Engineer: The target is peptide methionine sulfoxide reductase MsrB: MADPKHKSEREWSEELTPQQYHVLREKGTERPFSGEYDEFFEQGEYVCAGCGQKLFASDAKYSSGCGWPAFTRPSMGDAVAEHRDTTHGMIRTEVTCAKCDGHLGHVFPDGPVDQGGLRYCINSAALEFSGDTTDNKGE

The starting binder is a nanobody: QVQLVESGGGLVQSGDSLRLSCTASGRFFSGYDLGWYRQAPGKRRELVADIKTNGNTNYADSVKGRFTISRDNTKDTVYLQMNSLKPEDTAVYYCNALLDPTMFNYWGKGTQVTVSS

The predicted pose of the binder on its target:
Amino acid sequence: MADPKHKSEREWSEELTPQQYHVLREKGTERPFSGEYDEFFEQGEYVCAGCGQKLFASDAKYSSGCGWPAFTRPSMGDAVAEHRDTTHGMIRTEVTCAKCDGHLGHVFPDGPVDQGGLRYCINSAALEFSGDTTDNKGE
Amino acid sequence: QVQLVESGGGLVQSGDSLRLSCTASGRFFSGYDLGWYRQAPGKRRELVADIKTNGNTNYADSVKGRFTISRDNTKDTVYLQMNSLKPEDTAVYYCNALLDPTMFNYWGKGTQVTVSS
């Protein structure tokens, strides 16, 4: 996969689970409180489930009570792209993976003020966790 | 502005059935995925069942075969039929409406279901 932005939707559908495809490629939203990473606070990194780009780190994850994984910031400023989303009669900021354009979720201005005031509200299905002990092989 | 109102909860015996209803207080249902969640004391809120705008349903493993979700868009109402109730089903049950893909949702205030042995 030299350039994930040139991968076809058929290739994506073959590589991703149906839930991952629905979120990353069809801009779907998982049900609140249903995702693998909603109540998950292990130390490590969250990478894009589609292309493997590092997106968030555990030190930015917090319990917002919103029903989806919440982060105060991405791991790098250029890891995600932000887009104005005026669909459904609302103004929101969509967050996508900068490498593969996969839909991740949204960012809202109601996050912790002392950490920049932003809440990155991200679908678990868009992420894969990588623990600090690498690959989580039963050490 | 939009409110979800649950009804049908109560105290029942193990093995009994209940039907929960949730009705929107305004014009509501176009475009929303609907769901029932529950929260027992000291536990995190969990999905029980959902029904998408296209009619597809999903159930928690613990309730498959016993609970049925349905929707009536003409009445702006979602239902949860709960059969063969068990004490572990005791919880506050919440109605949820999610405007996919927006992560925008509404929650009801919840209705208590208590199942005695």

What is the site like?

Analyst: It is mostly loops. The target's stretch from Lys27 to Ser34 offers backbone groups, charged Arg31 and the rings of Pro32 and Phe33. Other loops supply Cys66, Trp68, His88 and Met90, strands carry Arg92, His106, Phe108 and Cys121, and a helix adds His22. Numbering is sequential along each chain, with no antibody scheme. All the complexes are models, and the outcomes drawn from them are predictions rather than measurements.

Engineer: The first trial is G35K, in CDR1. How does it fare?

Analyst: It is inferior by the score, so the starting design remains the baseline, our best so far. Neither version can be placed reliably on the target, leaving no contacts to explain the difference.

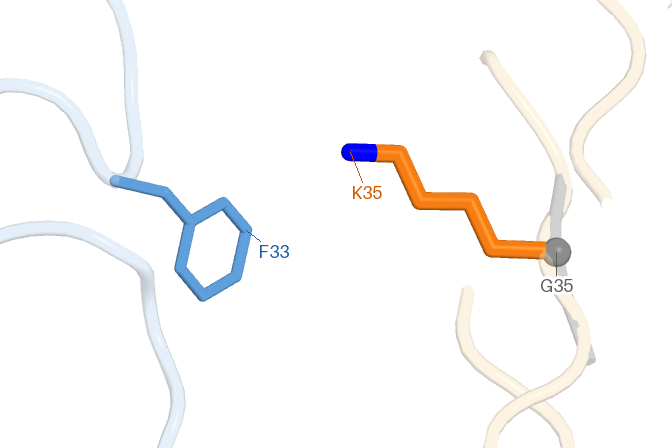
G35K near target Phe33, with the old binder laid onto the new pose, the old side chain gray, the new one orange and the target blue. Dashes in these pictures mark polar contacts in a single prediction; a bond that most other predictions lack is treated as absent in the text.

Engineer: What about N58I in CDR2 with N105Y in CDR3?

Analyst: The pair comes out ahead in the prediction and becomes the baseline. The binder now has a defined position. Its Tyr105 rests against target Pro32, Phe33, Cys66 and Trp68 and hydrogen bonds to the Cys66 backbone, while its Ile58 makes no consistent contact. Tyrosine plausibly suits this patch by offering both a ring and a hydroxyl, though neither replacement is tested alone.

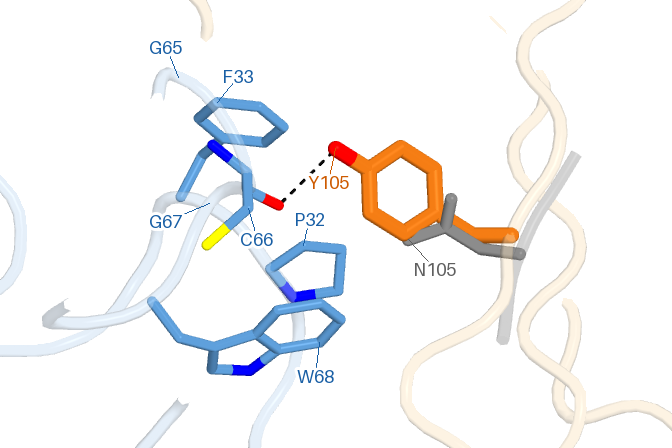
N105Y beside target Pro32, Phe33, Cys66 and Trp68.

Engineer: And P101G with M103Q, both in CDR3?

Analyst: That design is far superior by the score, and both replacements carry forward. Binder Gly101 keeps proline's backbone hydrogen bond to target Thr29. Binder Gln103 lies much where methionine did, against target Thr29, Trp68, Gly105 and Cys121, but adds hydrogen bonds to His106 and the backbones of His106 and Cys121. Nearby, binder Asp100 trades a bond to target Thr29 for one to His22. The amide probably satisfies polar groups that methionine cannot, and glycine may help the loop settle.

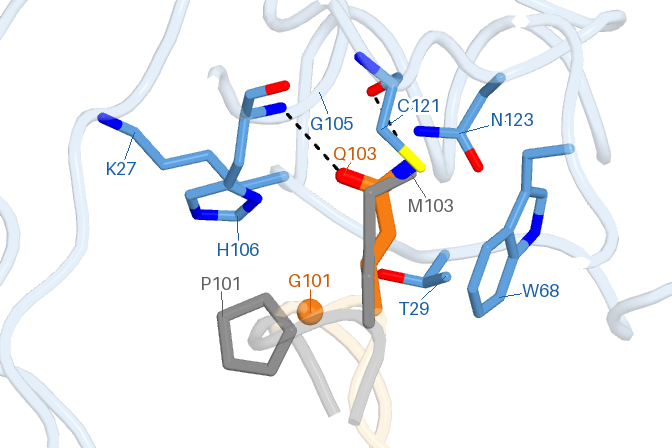
P101G and M103Q among target Thr29, Trp68, His106 and Cys121.

Engineer: What do L99I and F104V do in that loop?

Analyst: They come out about level, so the baseline stands. Binder position 99 still meets target His88, and position 104 still meets target Met90. The latter contact apparently needs no aromatic ring.

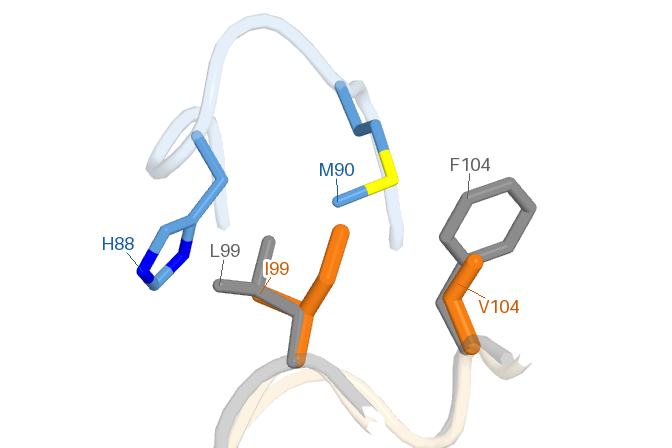
L99I and F104V with target His88 and Met90.

Engineer: How about L98F alone, also in CDR3?

Analyst: It is superior by the score and joins the baseline. Leucine contacts target Arg31, Pro32 and Trp68; phenylalanine keeps those and reaches Thr29 and Glu30 too. Its broad, flat ring seems to cover this surface more fully. Binder Gln103 also gains a hydrogen bond to target Arg92 and contact with Phe108, while binder Thr102 lets go of that arginine.

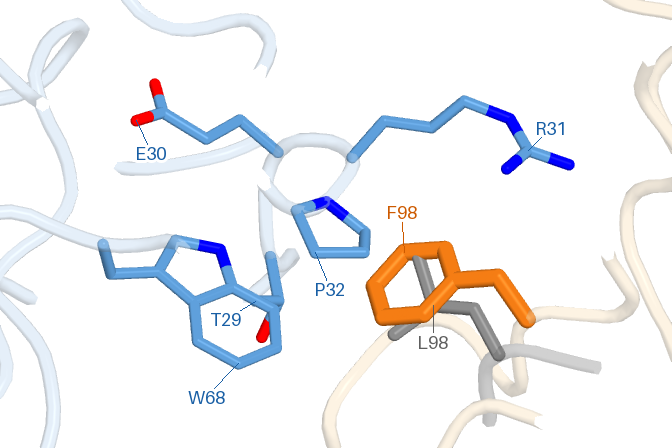
L98F against target Thr29, Glu30, Arg31, Pro32 and Trp68.

Engineer: What happens with F98Y and Y105Q?

Analyst: They come out far behind in the prediction and are dropped. Binder Tyr98 retains only target Arg31 and Pro32. Binder Gln105 preserves the bond to the target's Cys66 backbone but loses Phe33. The salt bridge between binder Asp50 and target Arg31 also goes. Reduced nonpolar contact at either replaced position could explain the fall.

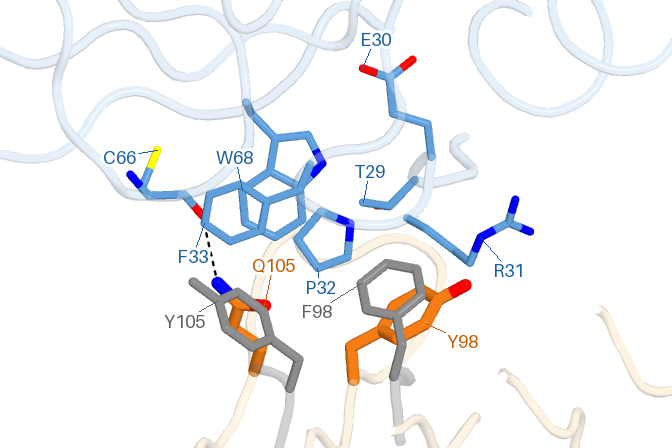
F98Y and Y105Q with target Arg31, Pro32, Phe33, Cys66 and Trp68.

Engineer: Next is D50Y in CDR2, together with F98L.

Analyst: By the score it is far inferior, and the baseline holds. Binder Asp50 had paired with target Arg31, and binder Phe98 had covered the same loop, but the variant has no dependable placement. Leucine has already trailed phenylalanine at 98. A bulky tyrosine might also crowd the arginine, though that is conjecture.

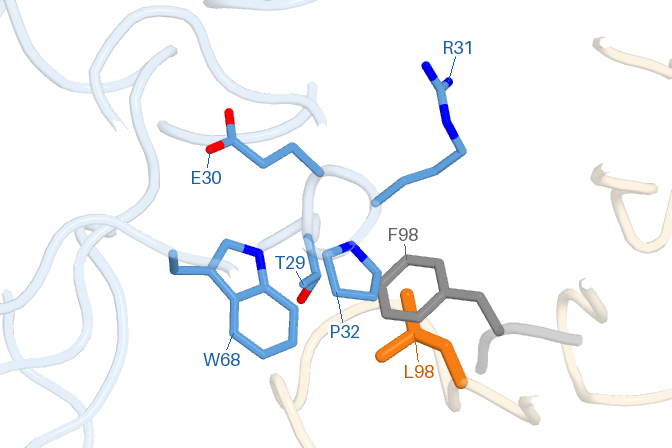
F98L with target Thr29 through Pro32 and Trp68.

Engineer: And D50G with F104V?

Analyst: This pair comes out ahead, giving a new baseline. Binder Gly50 gives up the salt bridge and only grazes target Arg31. That arginine also loses hydrogen bonds to binder Asp33, Tyr37 and Asn96, and gains one to the binder's Leu34 backbone. Binder Val104 maintains the contact with target Met90. Since F104V was earlier part of a level pair, D50G is the likelier contributor, perhaps by giving the arginine room to shift. A design can lose a salt bridge and still improve.

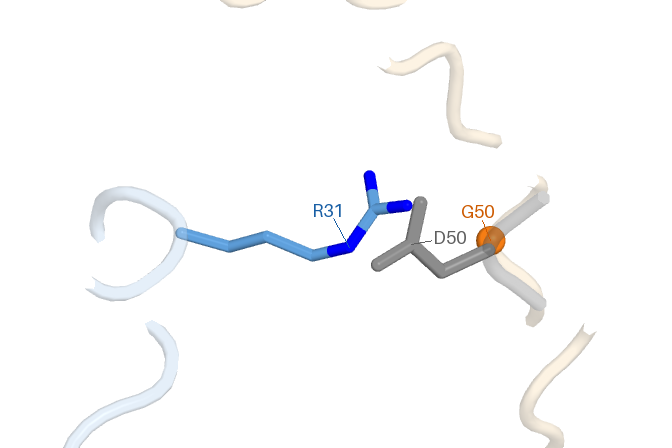
D50G next to target Arg31.

Engineer: What does L34V do in CDR1?

Analyst: The score is essentially unchanged, and the baseline keeps leucine. Both residues bond to target Arg31 through the binder's backbone, which may be why the side chain matters little here.

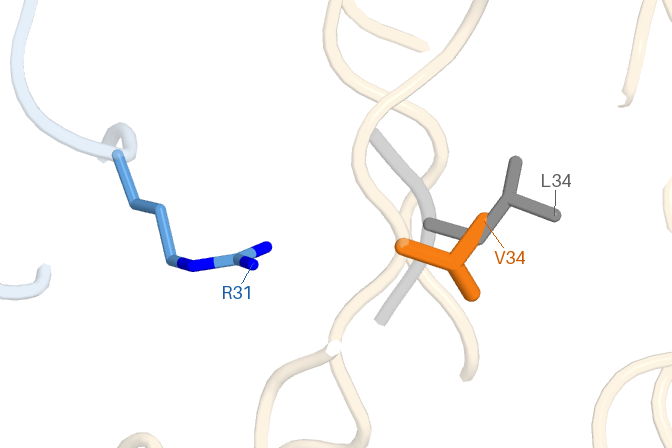
L34V next to target Arg31.

Engineer: Back in CDR3, how do G101L and T102L fare?

Analyst: The prediction puts them far behind, so neither is kept. Binder Gly101 and Thr102 both make backbone hydrogen bonds to target Thr29, and the leucines lose them. Leu101 merely brushes the target, while Leu102 exchanges target Met90 for Arg92. Binder Gln103 also loses target Arg92 and Phe108. The larger side chains probably displace a closely fitted stretch of loop.

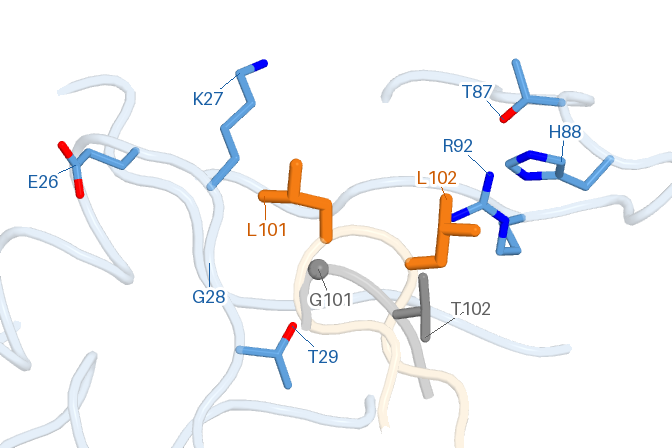
G101L and T102L near target Lys27, Thr29, His88 and Arg92.

Engineer: What about G50D with F98L?

Analyst: Restoring those starting residues is far inferior by the score, and the baseline stays. Binder Asp50 regains its salt bridge to target Arg31, but binder Leu98 misses target Glu30, and binder Gln103 again loses target Arg92 and Phe108. This agrees with the earlier preference for phenylalanine, although each replacement's share is unknown.

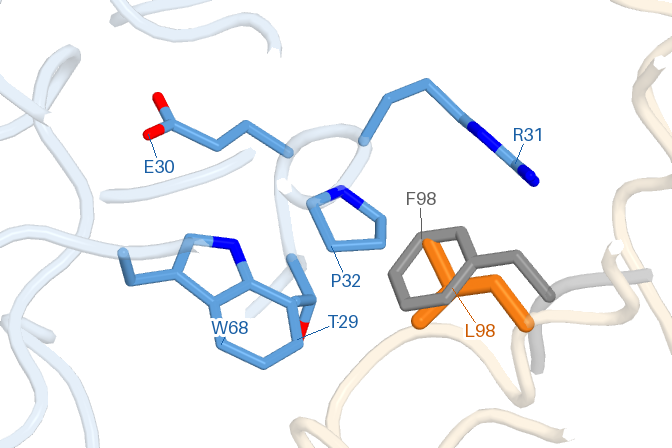
F98L beside target Thr29, Glu30, Arg31, Pro32 and Trp68.

Engineer: And L99I with Y105F?

Analyst: They come out far behind and are set aside. Leucine and isoleucine at binder position 99 both just skim target His88. Binder Phe105 still sits against target Pro32, Phe33 and Trp68, but without a hydroxyl it loses the bond to the Cys66 backbone. As L99I was tolerated in an earlier pair, that missing bond is the likelier cause.

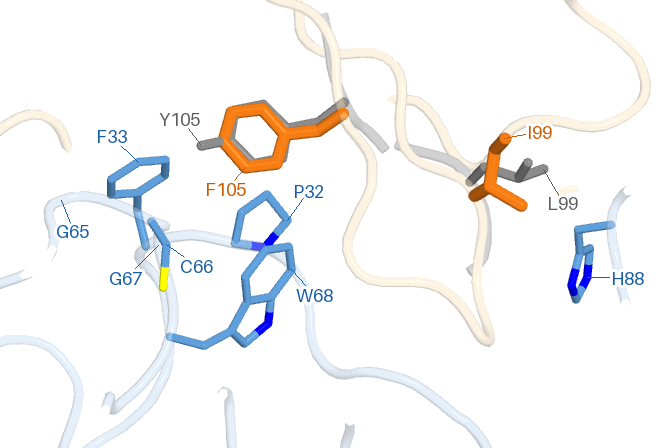
L99I and Y105F with target Pro32, Phe33, Cys66, Trp68 and His88.

Engineer: How does I51L in CDR2 do with F98Y?

Analyst: It is far inferior by the score, leaving the baseline in place. Binder Ile51 had only slight contact with target Arg31, whereas binder Phe98 had an extensive footprint. The variant's position is too uncertain to show what changes. Both trials with Tyr98 fall steeply, suggesting its hydroxyl fits poorly, but neither isolates it.

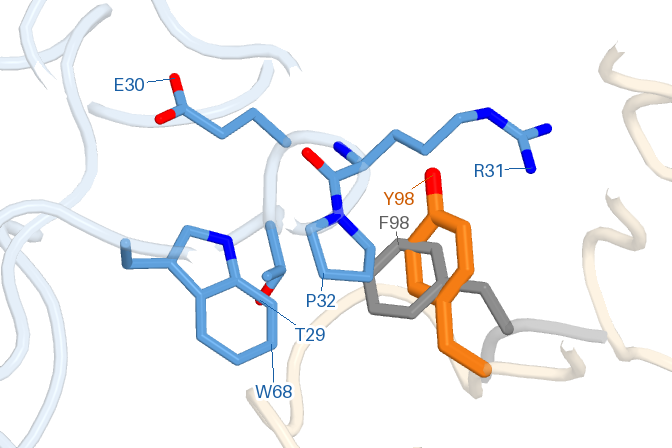
F98Y with target Thr29 through Pro32 and Trp68.

Engineer: What comes of V104I and Y105R?

Analyst: This variant lands far behind in the prediction and is not adopted. In the baseline, binder Val104 meets target Met90 and binder Tyr105 lies among the target's rings. With the replacements, no reliable arrangement emerges. Exchanging an aromatic ring for a flexible, charged chain seems more disruptive than slightly enlarging valine, but contacts cannot confirm that.

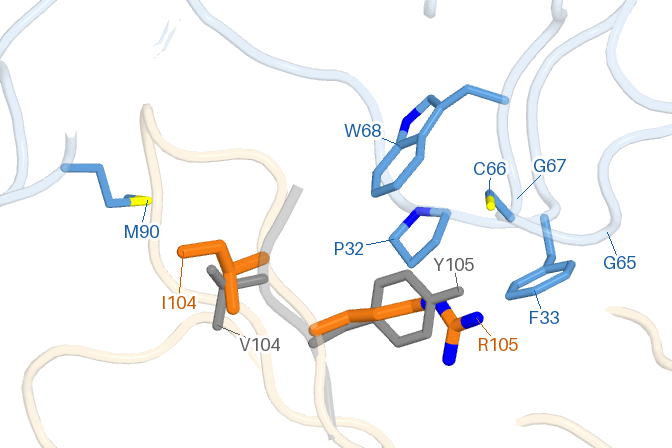
V104I and Y105R near target Pro32, Phe33, Trp68 and Met90, with the variant laid onto the earlier design's pose.

Engineer: And G101N with Q103R?

Analyst: They are far inferior by the score, so the baseline is unchanged. Binder Asn101 gains a bond to the target's Gly28 backbone, but both it and binder Thr102 lose their backbone bonds to target Thr29. Binder Arg103 keeps target Trp68, His106 and Phe108 and adds Thr29 and Cys121, yet puts a positive charge near target Arg92, where glutamine made a hydrogen bond. Repulsion, a shifted loop or both may outweigh the added contacts.

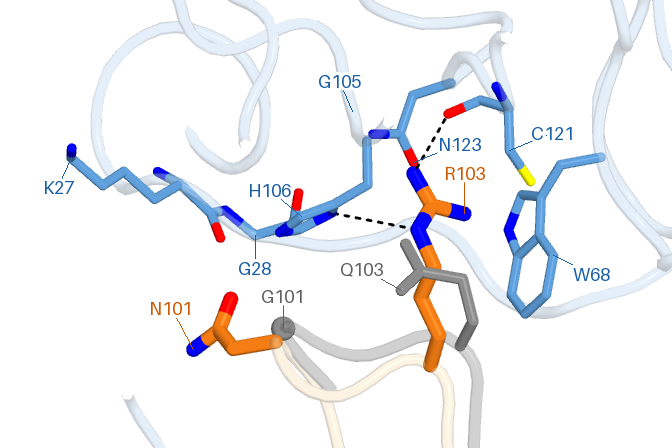
G101N and Q103R among target Gly28, Trp68, His106 and Cys121.

Engineer: Which design is best overall?

Analyst: The one carrying D50G, N58I, L98F, P101G, M103Q, F104V and N105Y: QVQLVESGGGLVQSGDSLRLSCTASGRFFSGYDLGWYRQAPGKRRELVAGIKTNGNTIYADSVKGRFTISRDNTKDTVYLQMNSLKPEDTAVYYCNAFLDGTQVYYWGKGTQVTVSS

It comes out far ahead of the start in the prediction, with a confidently modeled interface.

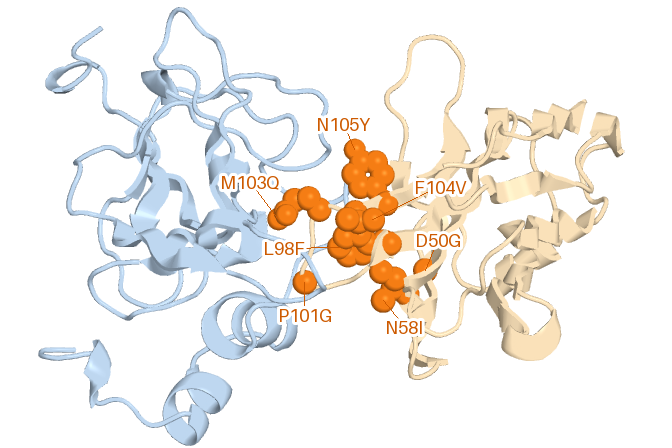
The whole final complex, with the target pale blue, the binder pale orange and side chains that differ from the start as orange spheres.

Engineer: So what does this target want from a binder?

Analyst: The predictions favor an interface led by CDR3. They prefer phenylalanine at 98, across target Thr29 to Pro32 and Trp68, and tyrosine at 105, combining ring contacts with a bond to the target's Cys66 backbone. At 103 they favor neutral glutamine, bonding to target Arg92 and His106. Small binder residues, Gly101 and Thr102, hold the backbone against target Thr29, while binder Asp100 engages target His22. Valine suffices at 104, and glycine at 50 does well without a salt bridge. The framework's Tyr37, Arg44, Leu47 and Trp107 add contacts, though no trial varies them.

The predictions disfavor designs with larger residues at 101 and 102, positive charge at 103, leucine or tyrosine at 98, or a residue at 105 lacking either the ring or the hydrogen bond. Most of those warnings come from paired replacements, so the preference for phenylalanine over leucine at 98 has the most direct support.